Q: The target is a DUF7837 domain-containing protein from Haloferacales: MKLNDWMEGESHAPPSPLMTDSPPPLGHCPSCEREISAAWKLIEYDQADGDTGIFAECPSCEKVVKPE

The starting antibody Fv, numbered sequentially along its heavy (HC) and light (LC) chains, is: VH: EVQLLESGGGLVQPGGSLRLSCAASGFTFSDSSMSWVRQAPGKGLEWVSSIGSLFGLLYYADSVKGRFTISRDNSKNTLYLQMNSLRAEDTAVYYCARHDQGEEGGAPGLDVWGQGTTVTVSS VL: QAVLTQPASLSASPGASASLTCTLRSGFSVGDYTVYWYQQKPGSPPQYLLRYFDDSHKQQGSGVPSRFSGSKDASANAGILLISGLQSEDEADYYCMIRNVSNIVFGGGTKLTVL

All structures and binding effects here are computed predictions, not measurements. Are HC Glu104Ile and HC Pro108Ser together predicted to gain affinity?

A: No, predicted affinity is about unchanged, so the start remains the reference. HC Ser108 hydrogen-bonds to target Glu62 where proline packed against it, and HC 104 only grazes target Val64 either way.

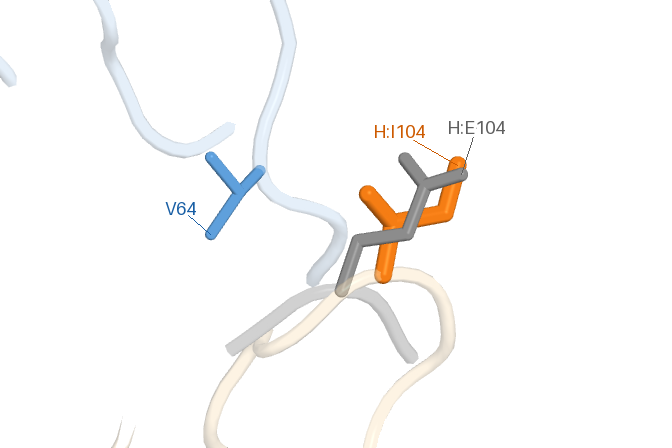
HC Glu104Ile near target Val64, with the old side chain gray, the new one orange and the target blue. The close-ups each come from a single predicted structure, whose polar contacts are dashed; a bond that most other predictions lack is treated as absent in the text.

Q: Is HC Leu54Ile expected to be favourable for binding?

A: It is predicted to be neutral and is not kept. The two similarly sized hydrophobic side chains both rest against target Val64.

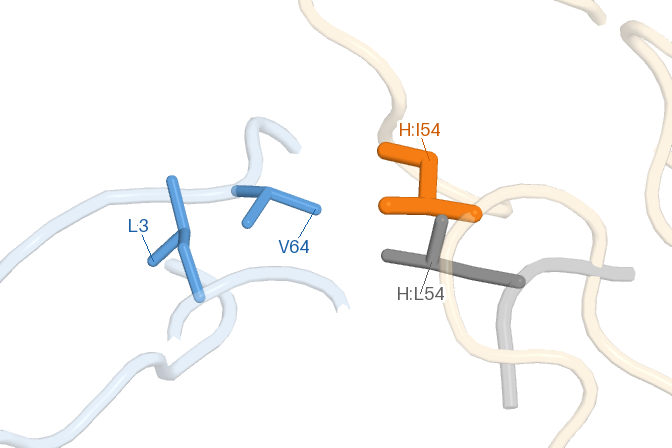
HC Leu54Ile with target Leu3 and Val64.

Q: Is the variant with HC Tyr59Leu, HC Gly106Ile and LC Val101Met a better predicted binder than the reference?

A: No, it is predicted to be far poorer, with no reliable pose. In the reference, HC Tyr59 skims target Leu42, HC Gly106 lies near target Glu57 and Glu62 to Val64, and LC Val101 packs against target Trp40 and Leu42. Crowding is plausible, but no single edit can be blamed.

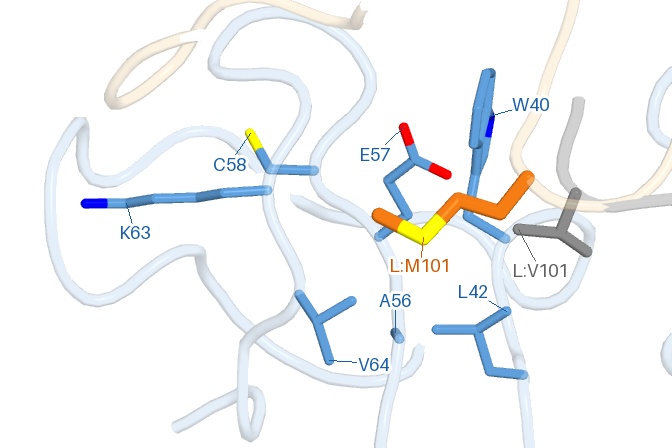
LC Val101Met on the reference pose, with target residues including Trp40 and Leu42.

Q: Weaker or stronger in prediction: LC Gly27Phe, Phe53Tyr and Asn103Ser together?

A: Weaker, as modelled. LC Tyr53 keeps the packing against target Arg34, Pro59 and Ser60 and adds a hydrogen bond to Arg34. LC 27 stays out of steady contact, LC Ser103 now brushes target Trp6, and the shifted pose adds packing elsewhere. These contacts don't explain the loss.

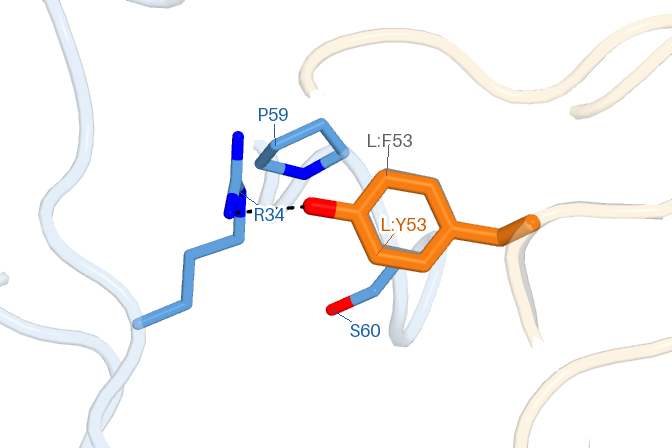
LC Phe53Tyr with target Arg34, Pro59 and Ser60.

Q: Does HC Gly106Glu with LC Phe53Tyr improve predicted binding, or is it a liability?

A: It's a severe predicted liability, leaving the binder's placement uncertain. Glutamate at HC 106 would bring bulk and negative charge near target Glu57 and Glu62, a plausible cause that this pair doesn't isolate.

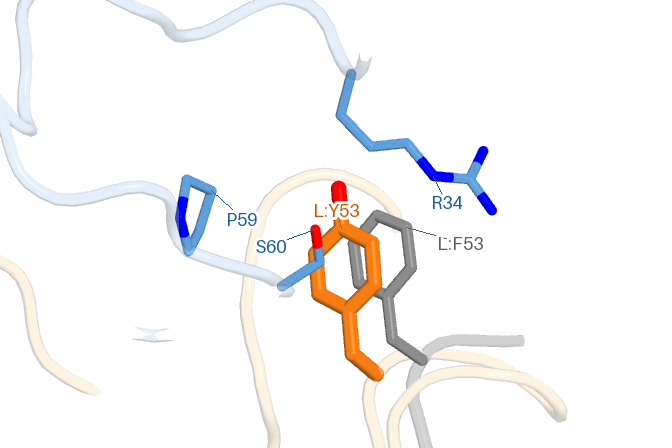
LC Phe53Tyr beside target Arg34, Pro59 and Ser60.

Q: Do HC Gly106Glu, LC Phe53Glu and LC Asn103Trp bring a computed gain in affinity?

A: No, computed affinity falls sharply, and no dependable pose emerges. The same charge clash may apply. The variant also removes the LC ring lying against target Arg34, Pro59 and Ser60, and enlarges LC 103, which had no steady contact.

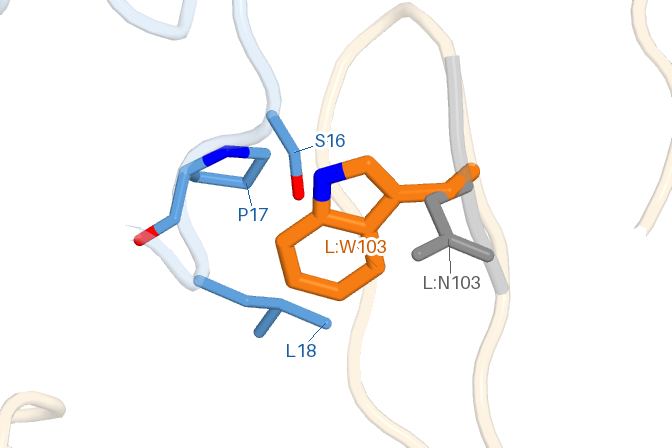
LC Asn103Trp on the reference pose, with target Ser16, Pro17 and Leu18.

Q: Is HC Gly102Ser with LC Val101Ala a favourable change in the predictions?

A: Yes, it is predicted to be favourable and becomes the reference. LC Ala101 gives up valine's packing on target Leu42, keeps target Trp40 and forms a backbone-to-backbone hydrogen bond with target Ala39, which LC Asn100 now also touches. HC 102 still only grazes target Glu62, and LC Asp54 loses its salt bridge to target Arg34. The smaller alanine may let its loop settle closer, though neither edit is tested alone.

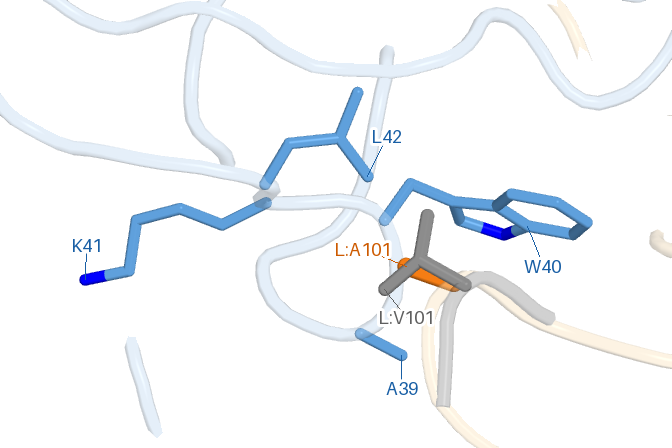
LC Val101Ala with target Ala39, Trp40, Lys41 and Leu42.

Q: Is the HC Pro108Thr version expected to bind better than this reference?

A: No, they're predicted to be on par. Threonine packs against target Glu62 as proline does. HC Ser102 gains a hydrogen bond to that residue's backbone, perhaps offset by the lost salt bridge between HC Glu104 and target Lys63.

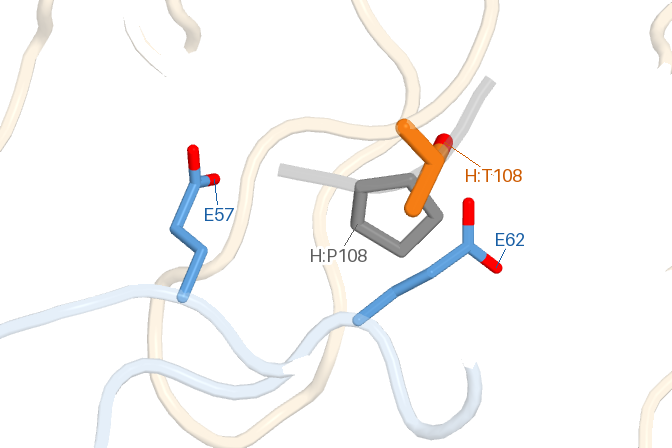
HC Pro108Thr with target Glu57 and Glu62.

Q: Weaker or stronger, as modelled: HC Glu104Tyr with HC Gly106Asn?

A: Predicted binding is weaker. In the reference, HC Glu104 packs and pairs its charge with target Lys63 and makes a backbone hydrogen bond to target Val64; tyrosine merely brushes Val64. HC Asn106 gains packing on target Glu62 and Lys63 and a bond to the Glu62 backbone, but HC Ala107 loses its backbone bond to target Glu57. The new contacts apparently don't repay the old.

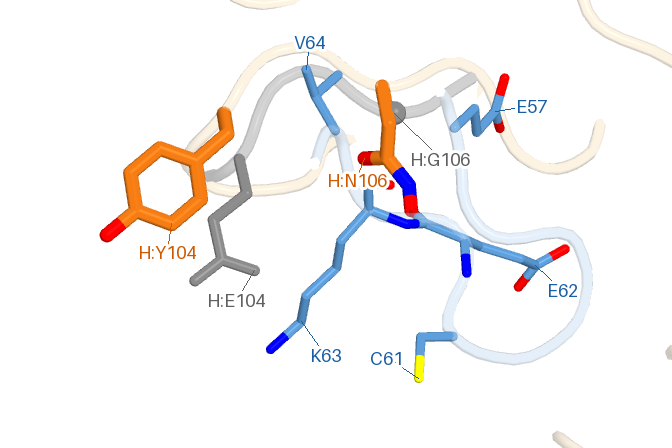
HC Gly106Asn and Glu104Tyr with target Glu57 and Cys61 to Val64.

Q: Do HC Glu104Asp, HC Ala107Pro and LC Tyr33Phe improve modelled binding, or are they a liability?

A: They're a large predicted liability, with no trustworthy pose. Proline lacks an amide hydrogen, which could cost HC 107 its backbone bond to target Glu57, and the shorter aspartate may not reach target Lys63. LC Tyr33 only skims target Leu18 in the reference. The effects can't be separated.

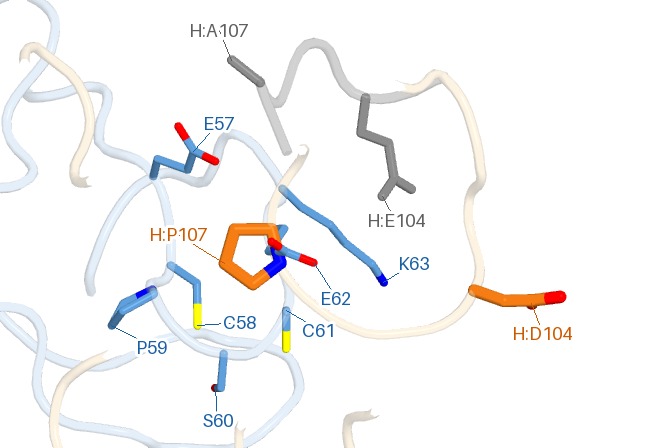
HC Ala107Pro and Glu104Asp on the reference pose, with target Glu57 to Lys63.

Q: Is HC Gly106Arg a predicted gain-of-affinity edit?

A: No, it reduces predicted affinity. Despite the nearby acids, arginine makes only glancing contact with target Cys61, Glu62 and Lys63. The backbone bonds from HC Glu104 to target Val64 and from HC Ala107 to target Glu57 disappear. This suggests that the loop needs glycine's small size or flexibility here.

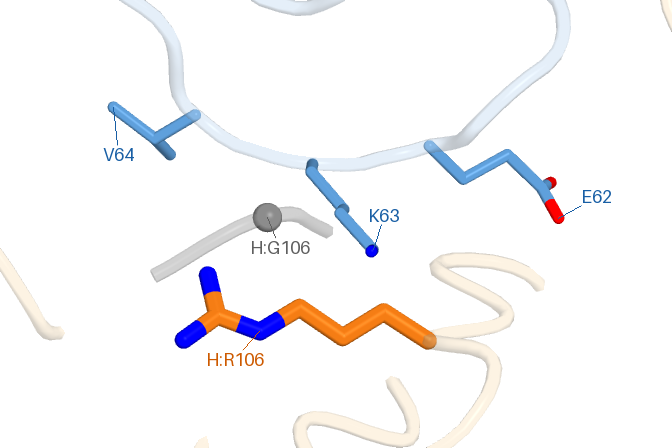
HC Gly106Arg with target Glu62, Lys63 and Val64.

Q: Is LC Thr34Gly computed to be favourable?

A: Yes, the prediction is favourable, and this variant becomes the reference. Threonine's hydrogen bond to the target Pro59 backbone goes, and glycine has no steady contact. However, LC Arg51 now bonds to the backbones of target Pro59 and Ser60, and LC Arg99 gains a salt bridge to target Glu62. Removing the side chain probably allows a pose that suits these arginines.

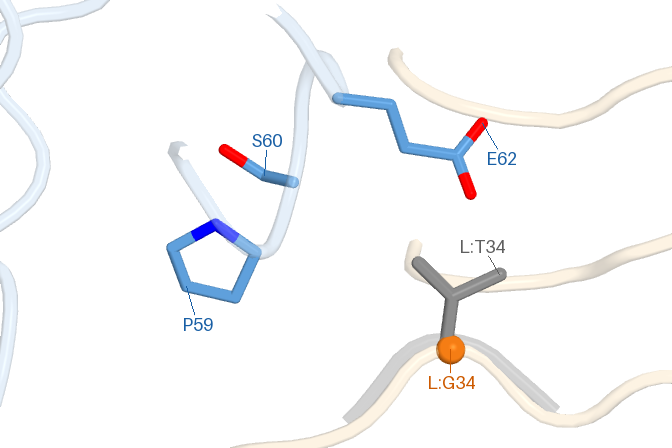
LC Thr34Gly with target Pro59, Ser60 and Glu62.

Q: On this reference, does HC Pro108Thr make a better predicted binder?

A: No, the predictions are about level. Either residue rests against target Glu62, and added packing there by HC Ser102 brings no clear benefit.

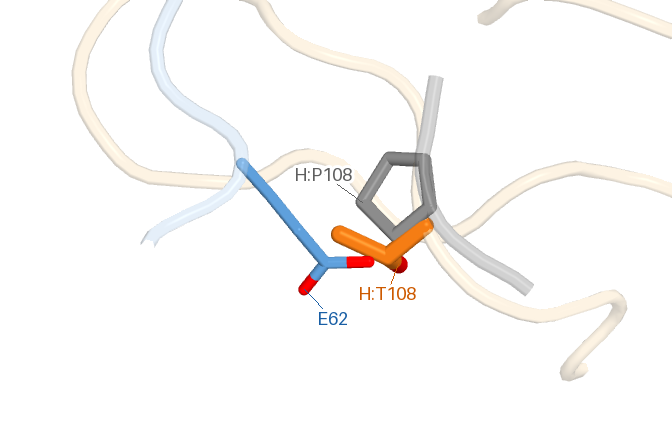
HC Pro108Thr beside target Glu62.

Q: Weaker or stronger in prediction: the binder with HC Asp100Gly?

A: Neither, as computed, so the reference stands. The pose shifts, but neither aspartate nor glycine touches the target consistently.

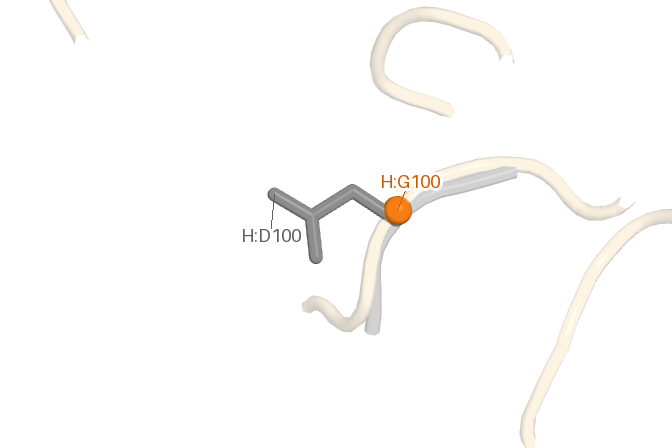
HC Asp100Gly, with no target residue close enough to draw.

Q: Does combining HC Asp100Gly, Ala107Arg and Pro108Thr improve predicted binding, or is it a liability?

A: It improves predicted binding, and all three edits enter the reference. HC Arg107 replaces alanine's backbone bond to target Glu57 with a salt bridge, and HC Thr108 hydrogen-bonds to target Glu62 where proline packed. HC Glu103 gains a salt bridge to target Lys63, while HC Glu104 loses its backbone bond to target Val64. Arginine suits this acidic patch and the other edits are neutral singly, but it may depend on them.

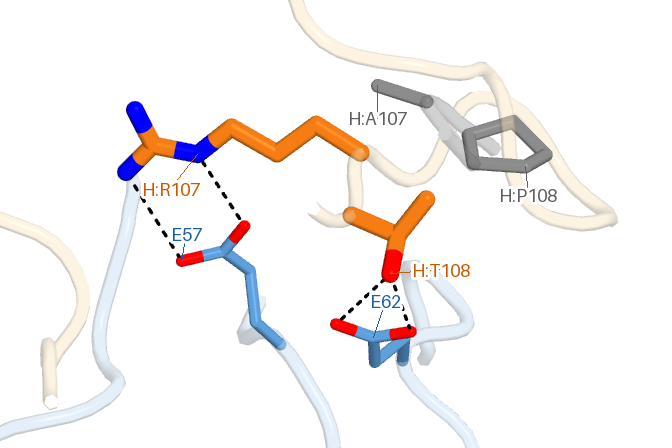
HC Ala107Arg and Pro108Thr with target Glu57 and Glu62.

Q: Is LC Ile104Glu expected to raise affinity?

A: No, expected affinity is about the same. Both side chains barely reach target Trp6, which may be why the added charge matters little.

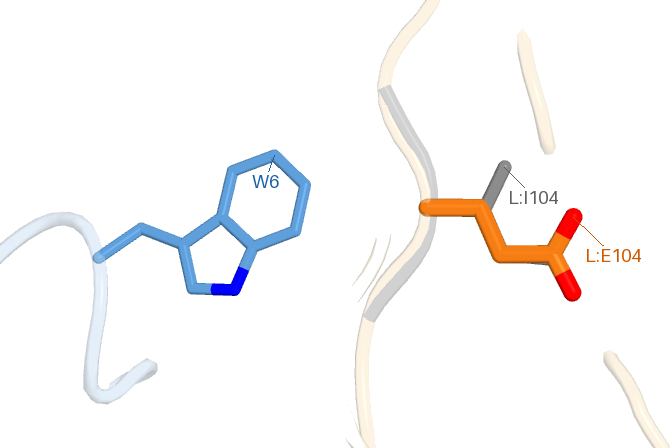
LC Ile104Glu near target Trp6.

Q: Are HC Glu104Gly, LC Ala101Pro and LC Ile104Ser favourable in the predictions?

A: They're predicted to be neutral and are not kept. HC 104 stops packing on target Lys63, and LC 104 loses its faint touch on target Trp6. LC Pro101 keeps target Trp40 and trades the backbone bond with target Ala39 for packing on target Leu42. Gains and losses seem to cancel.

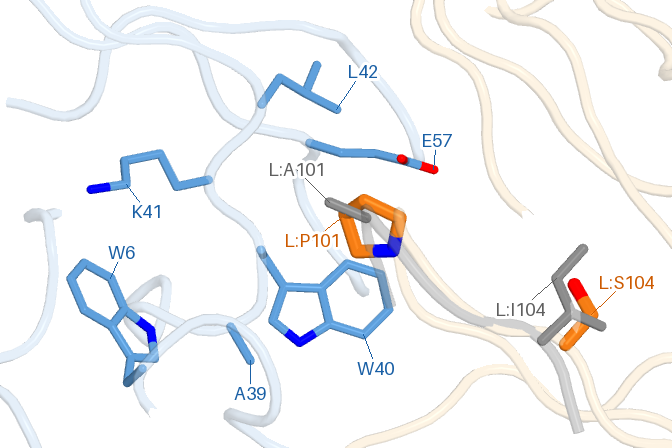
LC Ala101Pro and Ile104Ser with target residues including Trp6, Ala39, Trp40 and Leu42.

Q: Is the LC Tyr33Thr version a better modelled binder than the reference?

A: No, they're modelled as on par. Threonine only brushes target Trp6 and Trp40, whereas tyrosine packs against Trp40. LC Arg99 moves against that ring, possibly compensating.

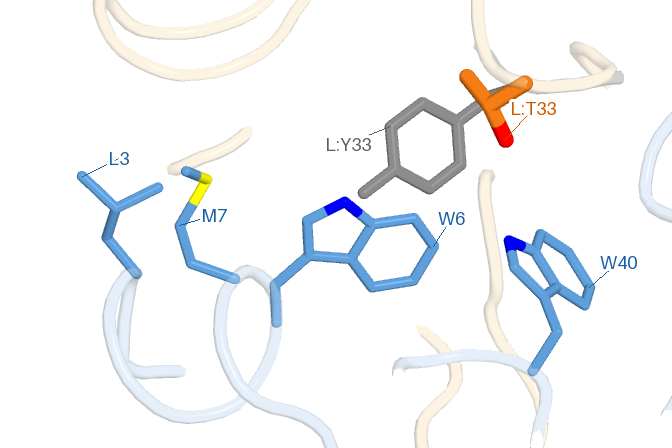
LC Tyr33Thr with target Leu3, Trp6, Met7 and Trp40.

Q: Which design comes out best overall?

A: The one carrying HC Asp100Gly, Gly102Ser, Ala107Arg and Pro108Thr with LC Thr34Gly and Val101Ala. It is predicted to bind far better than the start, with a confidently modelled interface.

Its sequence is: VH: EVQLLESGGGLVQPGGSLRLSCAASGFTFSDSSMSWVRQAPGKGLEWVSSIGSLFGLLYYADSVKGRFTISRDNSKNTLYLQMNSLRAEDTAVYYCARHGQSEEGGRTGLDVWGQGTTVTVSS VL: QAVLTQPASLSASPGASASLTCTLRSGFSVGDYGVYWYQQKPGSPPQYLLRYFDDSHKQQGSGVPSRFSGSKDASANAGILLISGLQSEDEADYYCMIRNASNIVFGGGTKLTVL

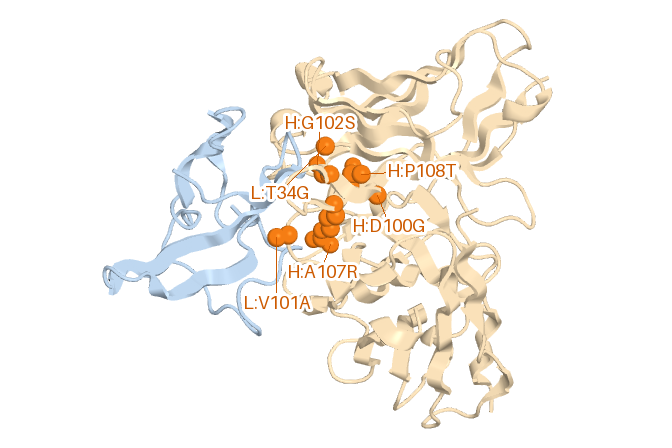
The final complex, with the target pale blue, the binder pale orange and side chains that differ from the start as orange spheres.

Q: What does this target want from a binder?

A: The predictions favour positive charges and hydrogen-bond donors around target Glu57 and Glu62. HC Arg107, LC Arg51 and LC Arg99 supply the salt bridges, supported by HC Ser102, HC Thr108 and LC Tyr36. Binder acids meet the target's bases, HC Glu103 at Lys63 and LC Asp54 at Arg34.

Hydrophobic side chains cover the target's strands, with HC Leu54 on Val64 and HC Phe55 and Leu57 on Leu42 and Ile43. The LC Phe53 ring lies against target Arg34, Pro59 and Ser60, and other LC loop residues pack around target Trp6 and Trp40.

The predictions also favour glycine at LC 34 and HC 106, and a compact residue such as alanine at LC 101. Above all, they argue against replacing HC Gly106, since every variant that does so fares worse. Proline at HC 107, methionine at LC 101 and replacements of LC Phe53 are also suspect, though they appear only alongside other edits.